Student: The target is phosphoenolpyruvate--glycerone phosphotransferase.

Target sequence: MTDYGIVIVSHQKDVAKGIVALIREVAKDVAITYVGGTEDGGIGTSFEQVAAAISQNPKDKLLAFFDLGSAKMNLEIAIEMSDKQVELMLVPILEGSYTAAALLQANAAIDMIESELSEMTLNK

Starting minibinder: NNETPEARLYRVYRILLRIARLIRAAVRAKEELGDGPFLASVADSSEREIRGDPDVKNSEWGKALLALIARLRQ

Tutor: Every structure and shift in binding here comes from computation, not measurement.

Student: The first binder mutant has L to A at position 17 and L to K at position 65. What happens?

Tutor: L17 rests against the target's E76 and I77, and L65 against its M81. Predicted affinity decreases sharply, and no reliable binding pose emerges. Shrinking one leucine and giving the other position a charge probably removes nonpolar packing. The starting design remains the template, the best so far, on which each mutant is built.

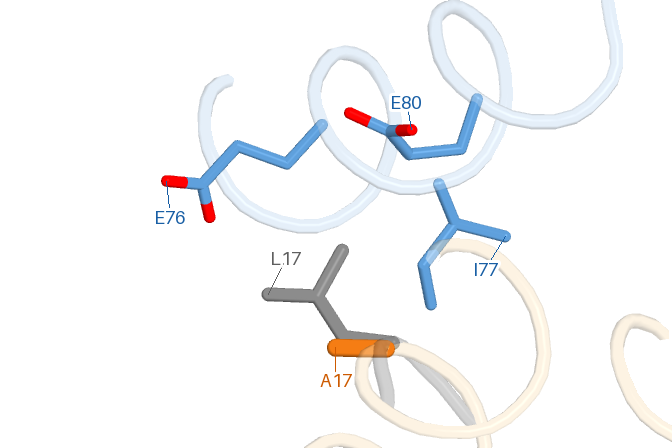
L to A at position 17, overlaid on the template's pose, with the old side chain gray, the new one orange and target E76, I77 and E80 blue. In every panel, a dashed line is a polar contact in that particular model; the description keeps to bonds found in a majority of the models.

Student: What about L to Y at position 17 with R to A at position 24?

Tutor: Further along L17's helix, R24 lies against target E80 and hydrogen-bonds to the backbone of I79 and S82. This mutant scores far below the template and cannot be placed confidently. Alanine cannot make those side-chain bonds, and tyrosine may fit poorly where leucine sat.

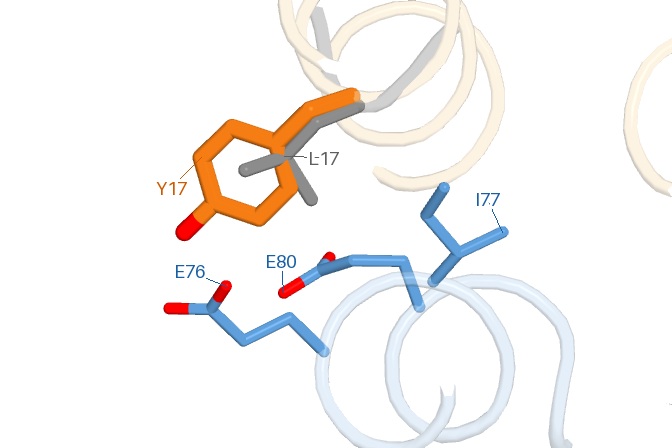
L to Y at position 17, overlaid on the template's pose beside target E76, I77 and E80.

Student: And Y to H at position 10 with W to L at position 61?

Tutor: Y10 only grazes target M73, whereas W61 contacts the target's F47, M73 and I77 and hydrogen-bonds to its N74. The pair is predicted to be very harmful, leaving no convincing pose. Losing tryptophan is the likelier cause, since leucine offers neither its broad ring nor its hydrogen-bond donor.

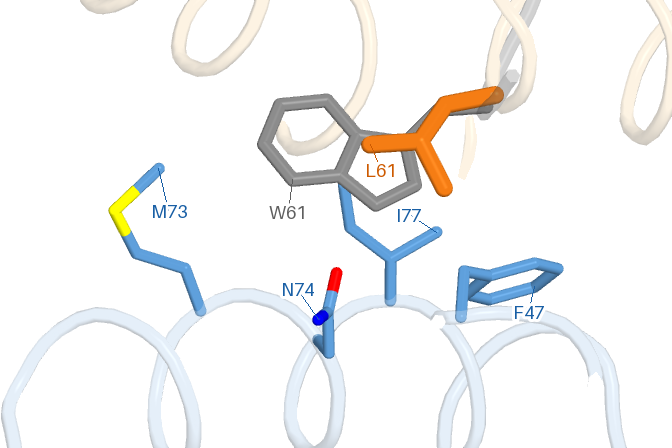
W to L at position 61, with target F47, M73, N74 and I77.

Student: How do L to E at position 16 and A to Y at position 20 fare?

Tutor: L16 brushes target I77, and A20 sits against target E80. Predicted affinity decreases greatly, and the binding arrangement is uncertain. Tyrosine may be too large for alanine's space, while glutamate brings negative charge toward an already acidic helix.

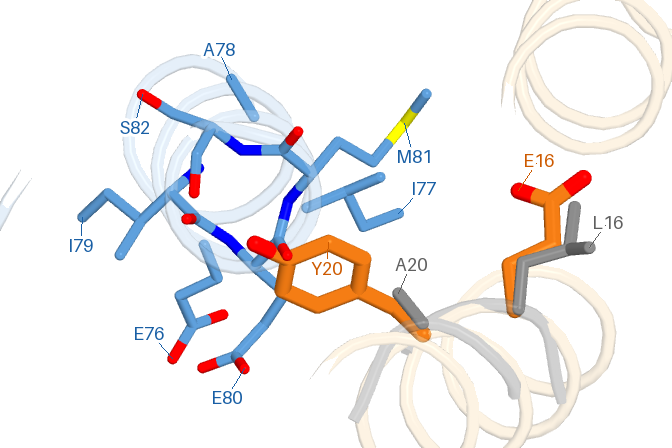
L to E at position 16 and A to Y at position 20, overlaid on the template's pose along target E76 through S82.

Student: What follows from L to Y at position 65 and L to V at position 68?

Tutor: Both leucines touch target M81. The mutant scores far below the template. Yet both new residues still touch M81, and Y65 hydrogen-bonds to its backbone, while binder R24 trades packing on target E80 for a bond to its backbone. These contacts do not explain so large a loss.

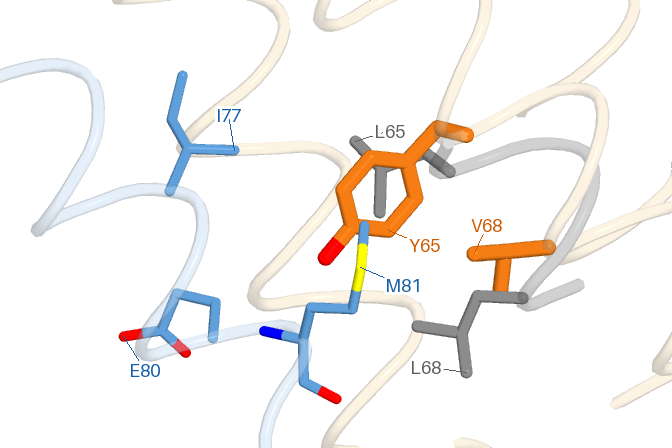
L to Y at position 65 and L to V at position 68, with target I77, E80 and M81.

Student: What about L to E at position 9 and L to Y at position 68?

Tutor: L9 has no consistent target contact, and L68 leans on target M81. Predicted affinity increases, making this the new template. E9 reaches target M73 and Y68 keeps the M81 contact, although binder A64 loses its own. An aromatic ring may suit methionine well, but either replacement could account for the gain.

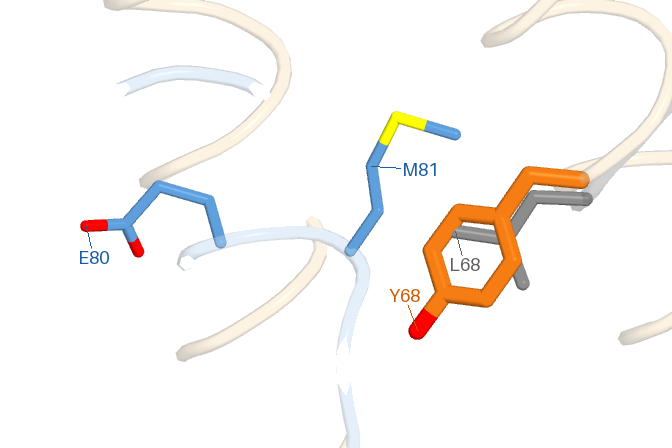
L to Y at position 68, beside target E80 and M81.

Student: And A to V at position 20 with Y to R at position 68?

Tutor: A20 meets target E80, and Y68 meets target M81. Together the replacements are predicted to be very harmful. V20 touches both target residues and R68 retains M81, but binder L17 loses target I77, and binder R24 loses its bond to target S82. Branched valine may be wedging the helices apart, though arginine could also contribute.

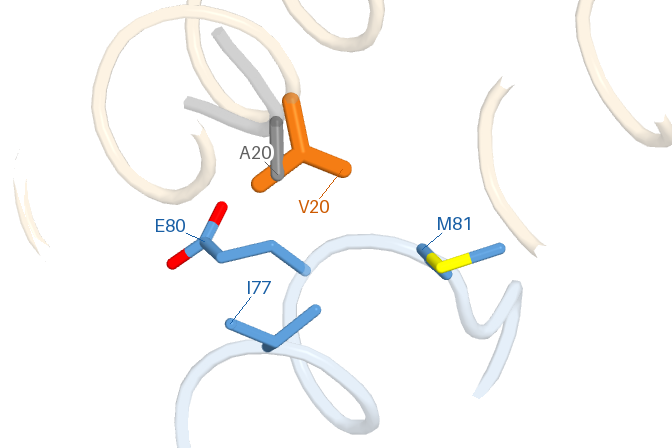
A to V at position 20, with target I77, E80 and M81.

Student: Suppose the replacements are Y to I at position 13 and W to I at position 61?

Tutor: In this template, Y13 contacts the target's M73 and I77 and hydrogen-bonds to its E76. W61 covers target F47, M73 and I77 and bonds to N74. Predicted affinity decreases steeply, with no dependable pose. Isoleucine is still hydrophobic, which suggests that ring shape or hydrogen bonding matters at one or both sites.

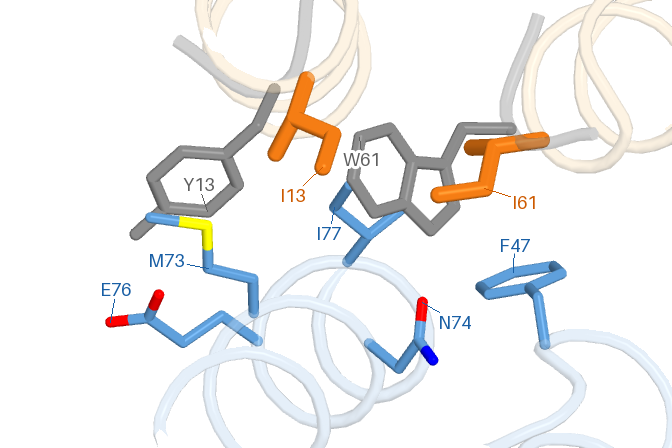
Y to I at position 13 and W to I at position 61, with target F47, M73, N74, E76 and I77.

Student: How about Y to M at position 10 and L to I at position 16?

Tutor: Y10 and L16 only skim target M73 and I77, respectively. The pair is predicted to be harmless but brings no clear gain, so the template stays. M10 now packs against M73 and I16 against I77, while binder E9 loses M73. These peripheral contacts may matter little or offset each other.

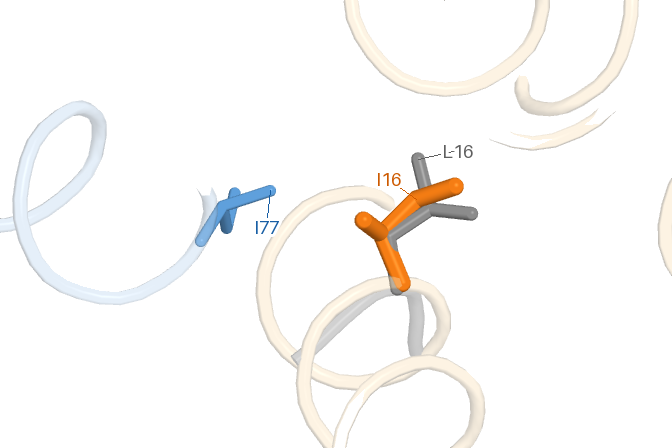
L to I at position 16, beside target I77.

Student: What do A to E at position 20 and E to Q at position 60 do?

Tutor: A20 faces target E80. E60 lies against target F47 and hydrogen-bonds to the target's S46 and the backbone of F47 and E48. The mutant scores far below the template, without a trustworthy pose. E20 probably crowds and repels E80, and neutral glutamine may hold that backbone less well than glutamate.

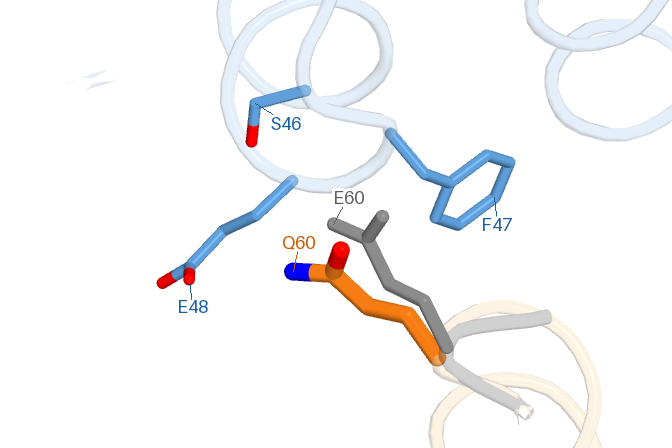
E to Q at position 60, overlaid on the template's pose near target S46, F47 and E48.

Student: And A to M at position 20 with A to D at position 64?

Tutor: These alanines touch target E80 and F47, respectively. Predicted affinity decreases heavily, and the binder's placement is unresolved. Methionine may not fit, and aspartate against a phenyl ring would probably shed water without gaining a polar partner.

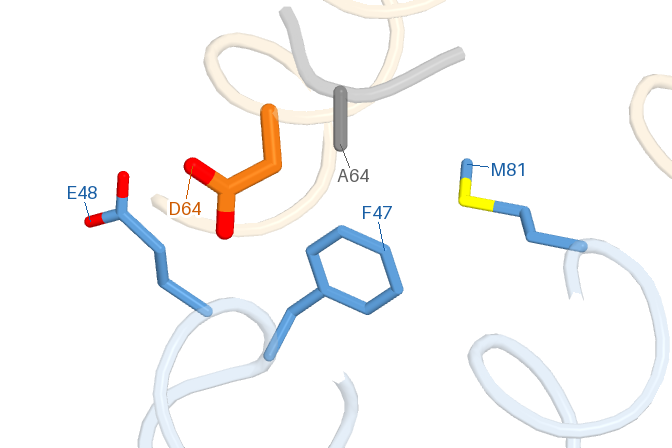
A to D at position 64, with target F47, E48 and M81.

Student: What happens with L to F at position 17 and L to Y at position 65?

Tutor: L17 contacts target E76 and I77, and L65 contacts target M81. This mutant scores below the template. F17 adds target E80, and Y65 touches I77 and M81 and bonds to both backbones, but binder R24 loses its bond to target S82. The larger rings may gain contacts at the expense of the surrounding fit.

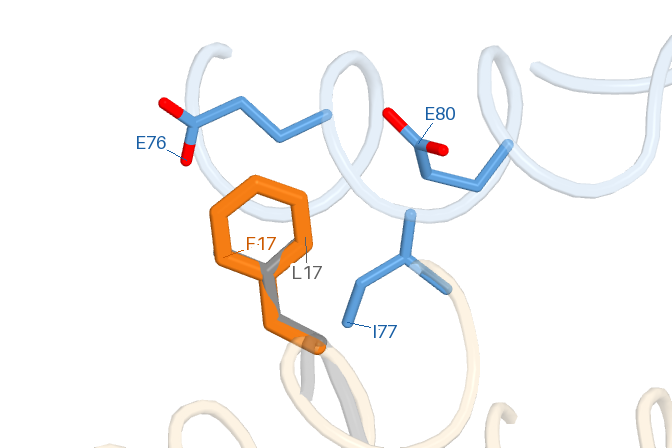
L to F at position 17, with target E76, I77 and E80.

Student: How do Y to V at position 13 and R to M at position 24 fare?

Tutor: Y13 touches target M73 and I77 and bonds to E76. R24 bonds to the target backbone at I79 and S82, and here also forms a salt bridge with E80. The combination is predicted to be very harmful, yielding no credible pose. Neither new side chain can reproduce those polar interactions, which plausibly explains the loss.

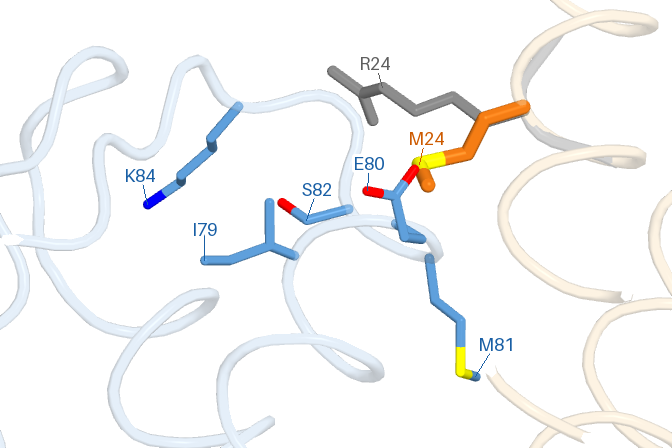
R to M at position 24, overlaid on the template's pose near target I79, E80, M81, S82 and K84.

Student: What about E to T at position 9 with A to M at position 20?

Tutor: E9 touches target M73, and A20 target E80. Predicted affinity decreases sharply, and the pose is uncertain. Every mutant enlarging position 20 has fared badly, suggesting tight space there, although each carries a second replacement.

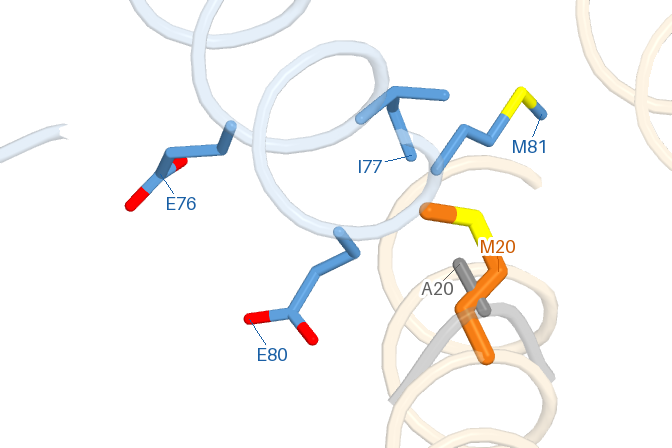
A to M at position 20, with target E76, I77, E80 and M81.

Student: And E to T at position 60 with W to Q at position 61?

Tutor: E60 bonds to target S46, F47 and E48, while W61 spans target F47, M73 and I77 and bonds to N74. The mutant scores below the template. T60 touches F47 and E48 without the hydrogen bonds, and Q61 loses M73 but keeps the rest. Retaining the N74 bond may explain why this loss is milder than with leucine or isoleucine at 61, though the accompanying replacements differ.

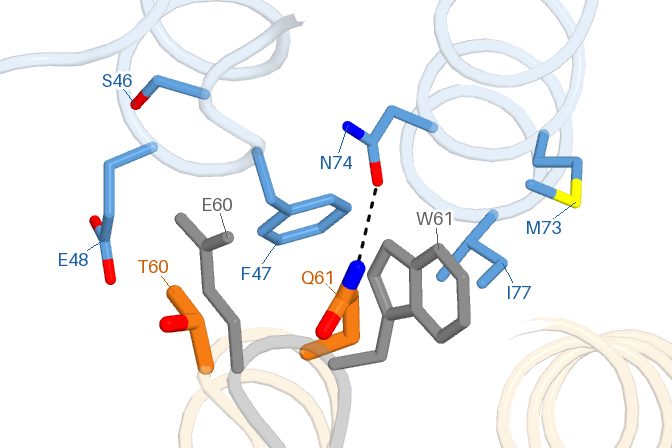
E to T at position 60 and W to Q at position 61, with target S46, F47, E48, M73, N74 and I77.

Student: What comes of L to A at position 16 and L to E at position 22?

Tutor: L16 grazes target I77, and L22 has no lasting target contact. The pair is predicted to be helpful and is carried forward. A16 still only grazes I77, E22 finds no steady partner, and binder E9 loses target M73, so the contacts leave the gain unexplained.

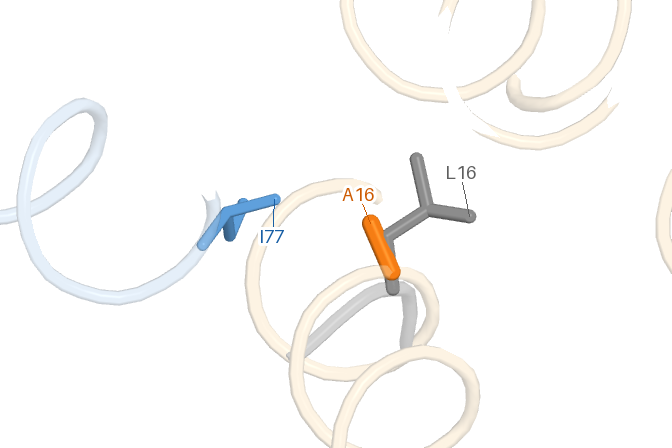
L to A at position 16, beside target I77.

Student: Which design is best overall?

Tutor: That latest mutant, which scores far above the start and has a confidently predicted interface. It carries L to E at position 9, L to A at position 16, L to E at position 22 and L to Y at position 68.

Its sequence: NNETPEAREYRVYRIALRIAREIRAAVRAKEELGDGPFLASVADSSEREIRGDPDVKNSEWGKALLAYIARLRQ

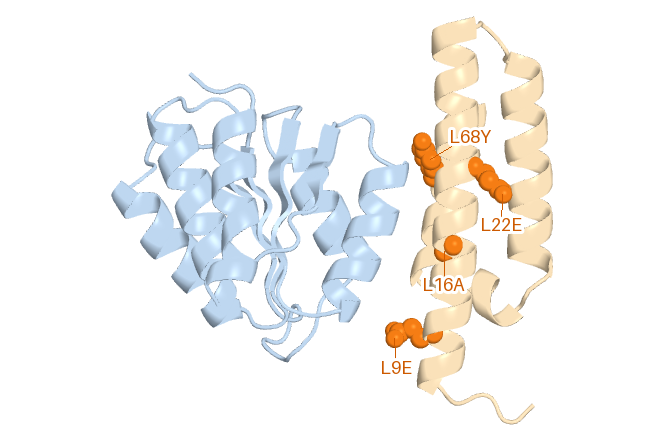
The final complex, with the target pale blue, the binder pale orange and side chains that differ from the start as orange spheres.

Student: So what does this target want from a binder?

Tutor: The predictions favor two binder helices meeting the target's M73 to S82 stretch and its F47 patch. On the first helix, they favor Y13 for packing and hydrogen bonding to target E76, a medium-sized nonpolar L17, and a tiny A20. Positively charged R21 and R24 pair with target E80, though R21 is never varied.

On the fourth helix, they favor E60 as a hydrogen-bond acceptor at the target's F47 backbone, and W61 for covering nonpolar surface while bonding to target N74. A small A64 suits target F47, and L65 and Y68 pack around target M81.

Because the replacements come in pairs, each preference is an inference. Overall, the predictions argue against bulk at binder position 20, charge at 64 or 65, larger rings at 17 or 65, and stripping hydrogen bonds from 13, 24, 60 or 61. Extra contacts alone do not ensure higher predicted affinity.